# Nanobody variants against a Streptosporangiales antibiotic biosynthesis monooxygenase

The surface covered by the nanobody combined a helical face, part of the N-terminal strand and a loop following the helices. It belonged to an antibiotic biosynthesis monooxygenase from Streptosporangiales. All structures and binding outcomes here were computed, and none was measured.

Target sequence: MVVITRFTVSLGGEDAFVARAEAAVEAMARRPGFRGSRIGRAADDPQLWTVVTEWEGPGAYRRALSNFDVRVAAVPLLSEARNEPSAFEVVARRDAADEQAGAGGGAPGSGGSAV

Starting nanobody: EVQLVESGGGLVQPGGSLRLSCAASGFTLARYEMSWVRQAPGKGLEWIGRIFIHVFIDYNPSLKSLVTISRDNSKNTLYLQMNSLRAEDTATYYCARTDYFYDDSGGGISALAYWGQGTTVTVSS

Computed backbone of the complex, before any changes:
Amino acid sequence: MVVITRFTVSLGGEDAFVARAEAAVEAMARRPGFRGSRIGRAADDPQLWTVVTEWEGPGAYRRALSNFDVRVAAVPLLSEARNEPSAFEVVARRDAADEQAGAGGGAPGSGGSAV
Amino acid sequence: EVQLVESGGGLVQPGGSLRLSCAASGFTLARYEMSWVRQAPGKGLEWIGRIFIHVFIDYNPSLKSLVTISRDNSKNTLYLQMNSLRAEDTATYYCARTDYFYDDSGGGISALAYWGQGTTVTVSS
């Protein structure tokens, strides 16, 4: 599962947002089934930011959101995201390292409706 | 103080549509898993569906084609849109907030801890 949350960040508030997003990701990264994250800014819109997290499945993400540390450190930020669909089932995946390694190529996303 | 107030119930004809509202106060709706639940006269509670922060909305499979859950964060209000209503959809409808309880082992449970008073929907010709 890939979770893509989108945020409107006021000009001048970028450092504060990054600090909040890094703390949120740190709490989530300790949870079972966390696979990685990215914090980004839109190339063409300086006020549009994203926090991307990757999880084994939807069940892992839902359990992470109920964890005490995540609820303190991450849920307030995540609740400020733009009200858009944010959770995506991974149906295909390819990594550059898999391409260089040859036959060990990328697997389809683990996808599954785990609860 | 946490409060949930449902509204928008009433009398509707079979095949009709109705939108219920749940106004929340004392907390930020978007920070919690919220559910719609109903109880028909003389029956037990039936879970309709939930909305979980910014993740997927889950529905009771038997009701999925009849209901839509939505949220307006600027009004701190949860909605239930119901379509193609039948007499068996006559019930009191509640919104509820999930709370989380943690034990010393790091495990936890969740429960629907806060409920509104309910709003009554009657489907009758």
């Amino acid at each position: 599962m890939v979770v893509i949350t989108r945020f409107t960040v006021s000009l001048g508030g970028e450092d504060a947002f990054v600090a909040r997003a890094e703390a949120a990701v740190e709490a989530m990264a300790r949870r079972p089934g966390f696979r990685g994250s990215r914090i980004g800014r839109a190339a063409d819109d300086p006020q549009l930011w994203t926090v991307v997290t990757e999880w084994e499945g939807p069940g892992a993400y839902r359990r992470a959101l109920s964890n005490f540390d995540v609820r303190v450190a991450a849920v307030p930020l995540l609740s400020e995201a733009r009200n858009e669909p944010s959770a995506f089932e991974v149906v295909a995946r390819r990594d550059a390292a898999d391409e260089q390694a040859g036959a060990g190529g990328g697997a389809p996303g683990s996808g599954g409706s785990a609860v | 103080e946490v409060q949930l107030v449902e509204s928008g119930g009433g009398l509707v004809q079979p095949g009709g549509s109705l939108r219920l509202s749940c106004a929340a106060s004392g907390f930020t709706l978007a920070r919690y898993e919220m559910s719609w639940v109903r109880q028909a006269p003389g029956k037990g509670l039936e879970w309709i569906g939930r909305i979980f922060i910014h993740v997927f909305i889950d529905y009771n499979p038997s009701l999925k084609s009849l209901v839509t859950i939505s949220r307006d964060n600027s009004k701190n209000t949860l909605y239930l849109q119901m379509n193609s209503l039948r007499a068996e959809d006559t019930a009191t409808y509640y919104c509820a907030r999930t709370d989380y309880f943690y034990d010393d082992s790091g495990g936890g449970i969740s429960a629907l801890a806060y409920w509104g008073q309910g709003t009554t929907v009657t489907v009758s010709s």

Residues were numbered sequentially along each chain, without an antibody scheme. In the starting model, CDR2 lay across the target's Tyr61, Arg62 and Leu65 and reached its strand and loop. CDR1 met target Arg71, Pro76 and Ser79, while CDR3 covered the area around target Ser66 and Phe68. Each variant carried a single substitution and was compared with the template, the best design up to that point.

## CDR2 against the helices and adjoining loop

F56M left predicted affinity about level, and the template kept Phe56. The ring had rested against target Met1 and Ala87, whereas methionine touched Tyr61 and Ala87. Hydrogen bonding to target Ser86 also shifted from binder His54 to Val55. A flexible hydrophobic side chain apparently could stand in for the aromatic one.

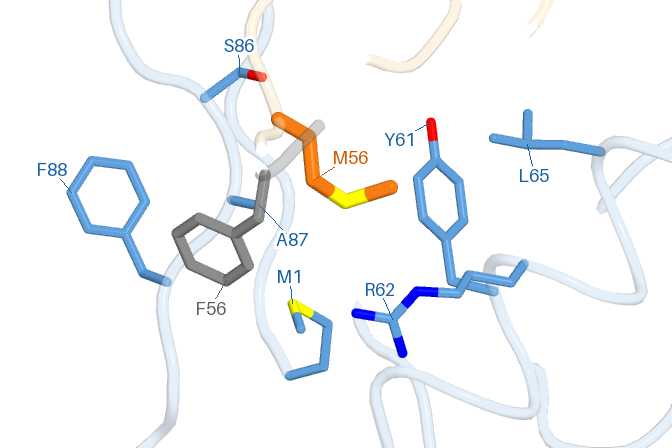
F56M beside target Met1, Tyr61 and Ala87, with the old side chain in gray, the new one in orange and target residues in blue. In every panel, a dashed line is a polar contact in that particular model; the text follows the consensus of the predictions, so the two can differ.

With F56R, predicted affinity fell sharply. The variant could not be placed reliably on the target, so what replaced the contacts with Met1 and Ala87 was unknown. Since methionine had been tolerated, a charge was probably unwelcome on this largely nonpolar patch.

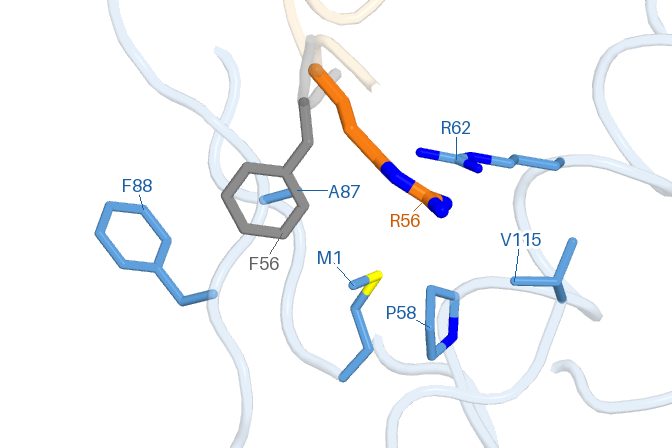
F56R laid onto the template's pose, near target Met1, Pro58, Arg62 and Ala87.

D58A lowered predicted affinity. Binder Asp58 had formed a salt bridge with target Arg62, which alanine cannot make. Losing that charge may have been the cause, although the modelled pose was too uncertain to confirm it.

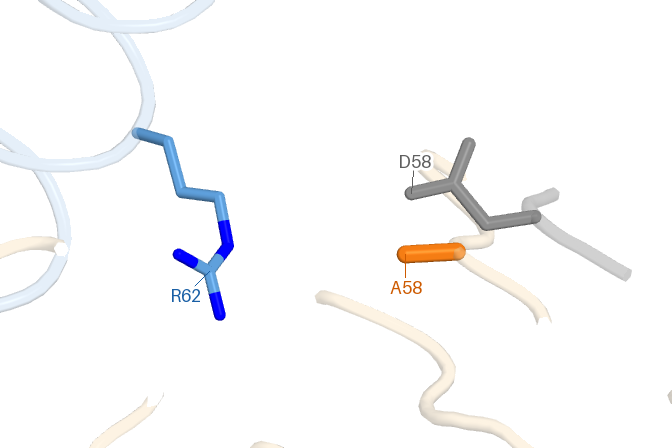
D58A shown with target Arg62.

Predicted affinity rose with F52L, and this variant became the template. Phenylalanine had leaned on target Leu65 alone, while leucine fitted against Tyr61, Arg62 and Leu65. Binder Val55 gained main-chain hydrogen bonding to target Ser86 as His54 lost its backbone bond there. The smaller, branched side chain seemed to seat CDR2 better, enough to outweigh the loss of the Asp58 salt bridge and of binder Ala30's contact with target Ser79.

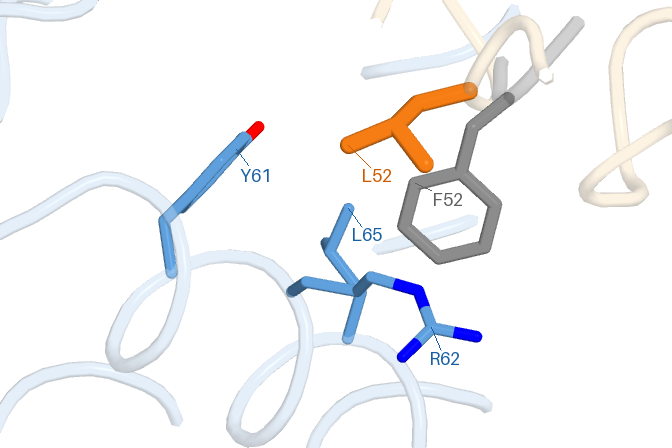
F52L beside target Tyr61, Arg62 and Leu65.

I53L made no clear difference to predicted affinity and was not carried forward. Both isomers touched target Leu65 and Leu78, with leucine exchanging Val75 for Ser79. Binder His54 gained target Asn83 and Glu84 but left Thr5, and binder Arg50 and Leu52 lost some helix packing. These gains and losses may have cancelled.

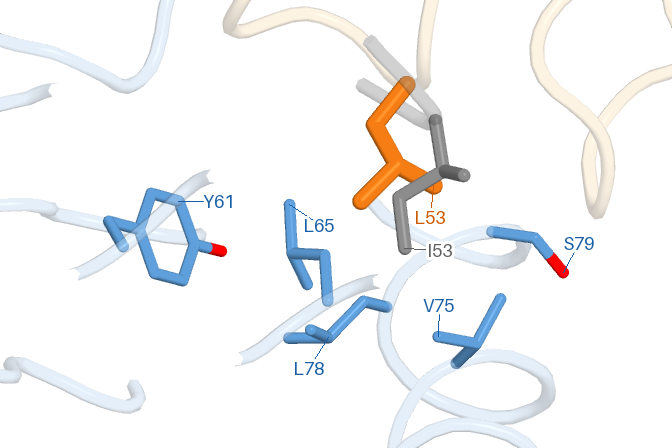
I53L among target Leu65, Val75, Leu78 and Ser79.

## The CDR3 and CDR1 flanks

In CDR3, G106D brought predicted affinity down. Glycine had made no lasting contact, and aspartate only grazed target Arg62, while binder Tyr102 lost its hydrogen bond to the backbone of target Ser66. Replacing a flexible glycine may have disturbed the loop without earning a salt bridge in return.

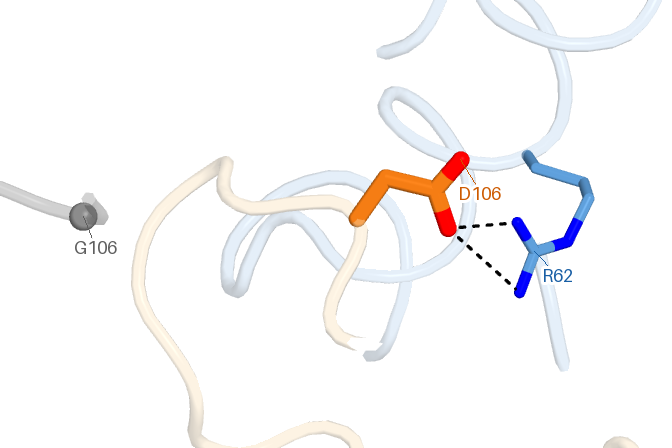
G106D near target Arg62, with the template laid onto the variant's pose.

Predicted affinity also fell with R31Y in CDR1. Tyrosine preserved the backbone hydrogen bond to target Arg71 and the contact with Pro76, and it added Val75 and Ser79. Binder Tyr102 also gained packing against target Ser66. The contacts did not explain the decline, and Arg31 stayed.

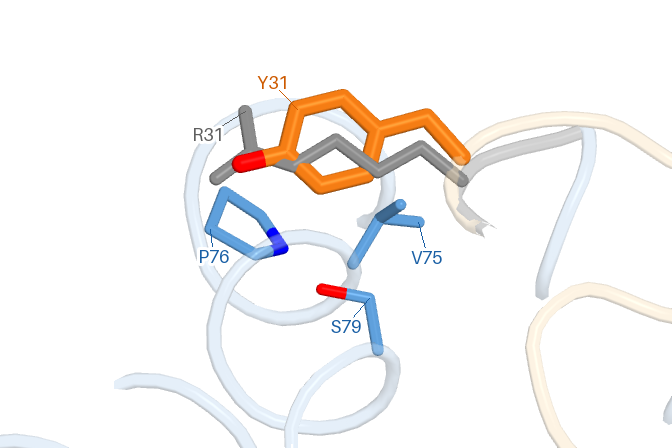
R31Y beside target Val75, Pro76 and Ser79.

## CDR2 at Thr5 and Tyr61, and CDR3 at Phe68

H54V raised predicted affinity and joined F52L in the template. Histidine had sat against target Thr5, Tyr61 and Ser86, hydrogen bonding to the latter two. Valine kept the same neighbours without those bonds. Binder Ala30 and Ile53 gained contact with target Ser79, although Val55 gave up some of its hydrogen bonding to Ser86. A compact nonpolar fit appeared to be worth more here than histidine's polar interactions.

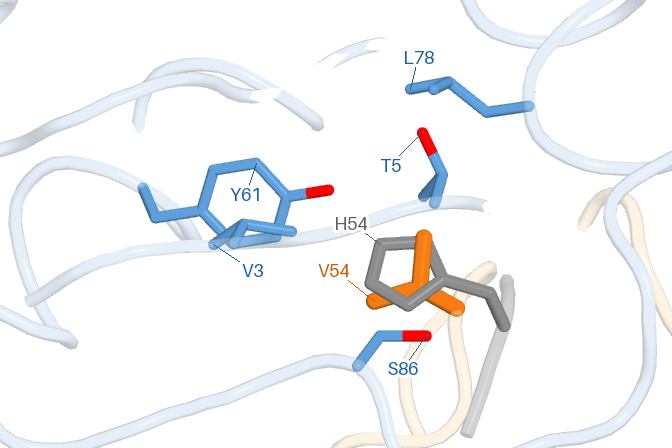
H54V among target Val3, Thr5, Tyr61, Leu78 and Ser86.

Y102T caused a fall in predicted affinity. The CDR3 tyrosine had lain against target Phe68 and hydrogen bonded to the backbone of Ser66, but threonine merely brushed Phe68. Although it also carries a hydroxyl, it was probably too short to do either job.

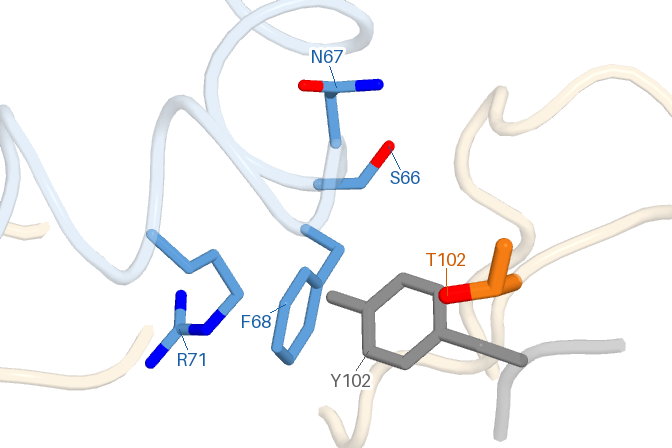
Y102T beside target Ser66, Asn67 and Phe68.

Predicted affinity dropped steeply with L52G. Glycine retained none of leucine's steady contacts with target Tyr61, Arg62 and Leu65. Taken with F52L, this suggested a preferred size at position 52: leucine fitted better than phenylalanine, while removing the side chain left a gap and perhaps loosened CDR2.

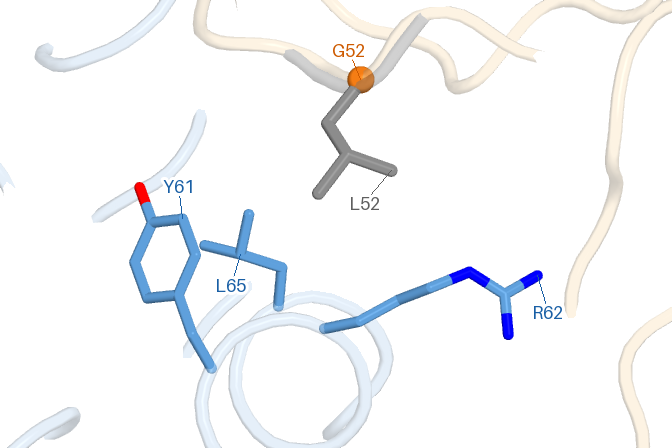
L52G shown with target Tyr61, Arg62 and Leu65.

V54R produced a large fall in predicted affinity. No dependable pose emerged to compare with valine's packing against target Thr5, Tyr61 and Ser86. Arginine was plausibly too long and too highly charged for that space.

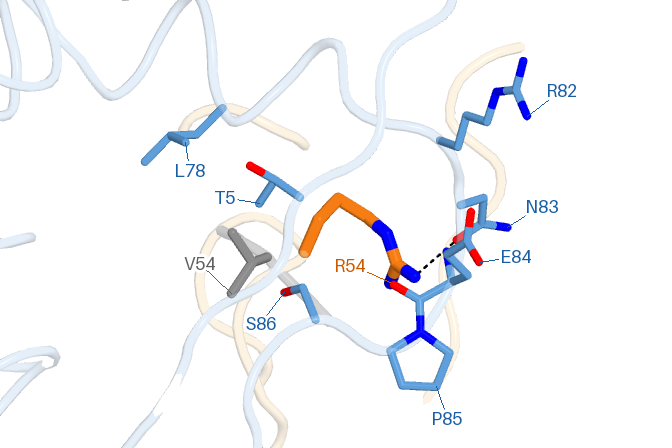
V54R near target Thr5, Leu78, Asn83 and Ser86.

At the same position, V54N reduced predicted affinity, though less severely. Asparagine touched target Thr5 and made a hydrogen bond to Tyr61 and a backbone one to Ser86. However, binder Val55 lost its main-chain pairing with Ser86, and Ala30 left target Ser79. As with histidine, the hydrogen bonds may not have repaid the cost of taking a polar group out of water. Val54 remained.

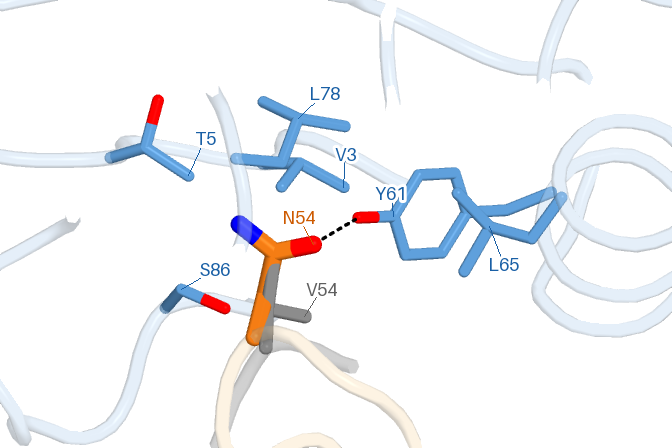
V54N among target Thr5, Tyr61 and Ser86.

## The helical face around Arg62 and Ser66

R50D sent predicted affinity far lower. Binder Arg50, in CDR2, had pressed against target Arg62 despite their like charges. Aspartate replaced that contact with a salt bridge, and binder Asp58 regained its own bridge to Arg62. Charge pairing alone would have suggested an improvement, so the long arginine may have supplied packing or loop support that mattered more.

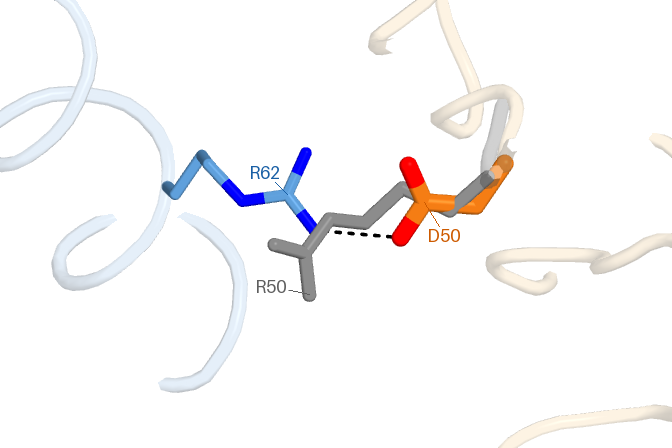
R50D beside target Arg62.

Predicted affinity fell with R50W as well. Tryptophan still lay against target Arg62 and removed the like-charge pairing, so the contacts offered no clear cause. Its bulk might explain why it cost less than aspartate, while its rigid ring may have been an imperfect replacement for arginine's flexible chain.

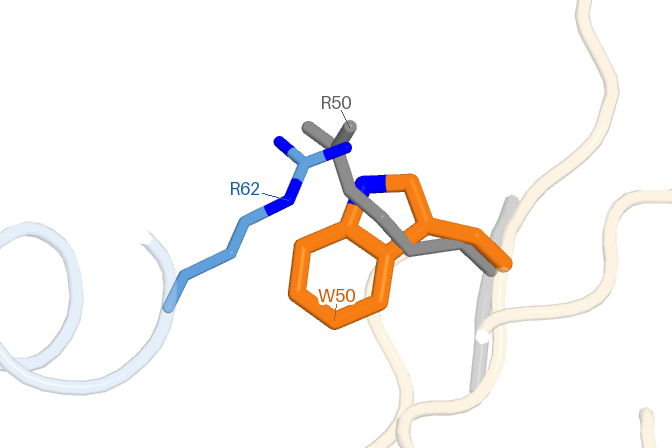
R50W shown with target Arg62.

In CDR3, Y102R cut predicted affinity heavily. Arginine maintained contact with target Phe68 but lacked the hydrogen bond to the Ser66 backbone. Threonine had lost that bond too, so the larger penalty perhaps came from placing a positive charge near target Arg71.

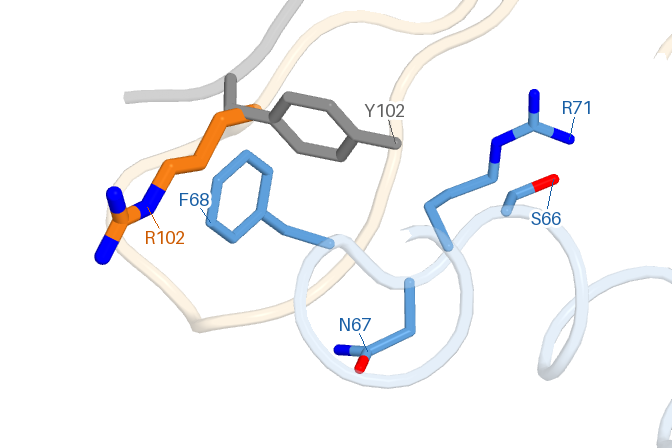
Y102R near target Ser66, Phe68 and Arg71.

A steep fall in predicted affinity followed R50G. Glycine lost the contact with target Arg62. Binder Asp58 again bridged to that residue and Val55 added hydrogen bonding to target Ser86, but neither made up the difference. Across the substitutions at position 50, the small residues fared worst, consistent with a need for side-chain bulk.

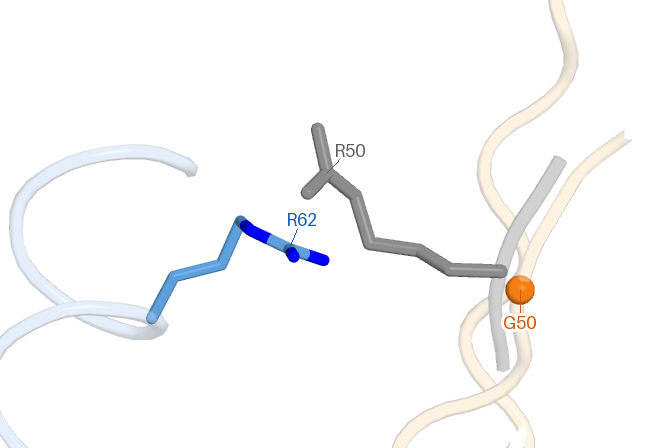
R50G beside target Arg62.

With G108V, predicted affinity rose, and the substitution entered the template. The CDR3 glycine had had no stable partner, whereas valine settled against target Ser66. The added packing probably helped, and the branched side chain may also have stiffened the loop.

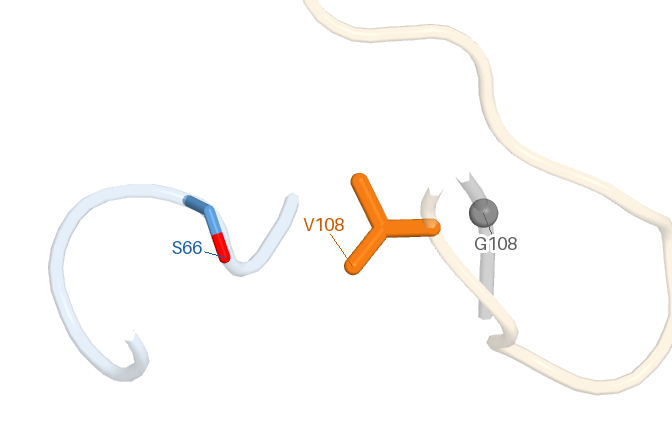
G108V beside target Ser66.

## The whole interface

The best design overall combined F52L, H54V and G108V. Its predicted affinity was far above that of the starting nanobody, and its interface was modelled with confidence.

Final nanobody: EVQLVESGGGLVQPGGSLRLSCAASGFTLARYEMSWVRQAPGKGLEWIGRILIVVFIDYNPSLKSLVTISRDNSKNTLYLQMNSLRAEDTATYYCARTDYFYDDSGGVISALAYWGQGTTVTVSS

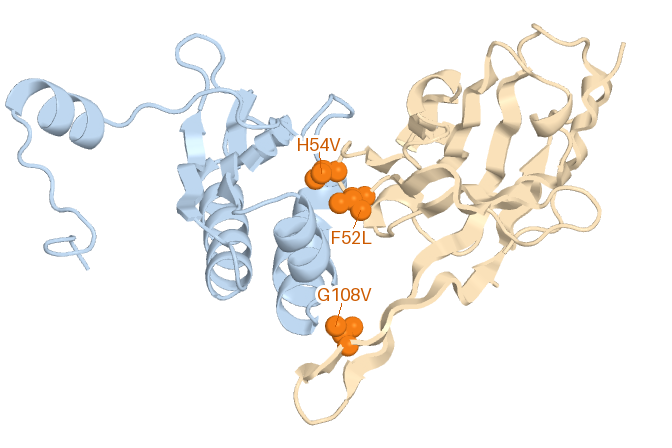
The final complex, with the target in pale blue, the binder in pale orange and the side chains from F52L, H54V and G108V as orange spheres.

The predictions favored a hydrophobic CDR2 with closely fitted side chains. Leucine suited binder position 52, against target Tyr61, Arg62 and Leu65, and compact valine suited position 54, among target Thr5, Tyr61, Leu78 and Ser86. Position 53 accepted isoleucine or leucine and position 56 phenylalanine or methionine, while Val55 paired its backbone with that of target Ser86.

Around this core, the models preferred arginine at binder positions 31 and 50, tyrosine at 102 to span target Ser66 and Phe68, glycine at 106 and valine at 108. Aspartate was preferred to alanine at 58 in the starting design, although binder Glu33 supplied the salt bridge to target Arg62 in the final one.

The predictions disfavored arginine at 54, 56 or 102, polar side chains at 54, and stripping the side chain from 50 or 52. They also argued against adding aspartate at 50 or 106 simply to complement target Arg62: on this surface, a well-fitted side chain tended to count for more than an extra salt bridge or hydrogen bond.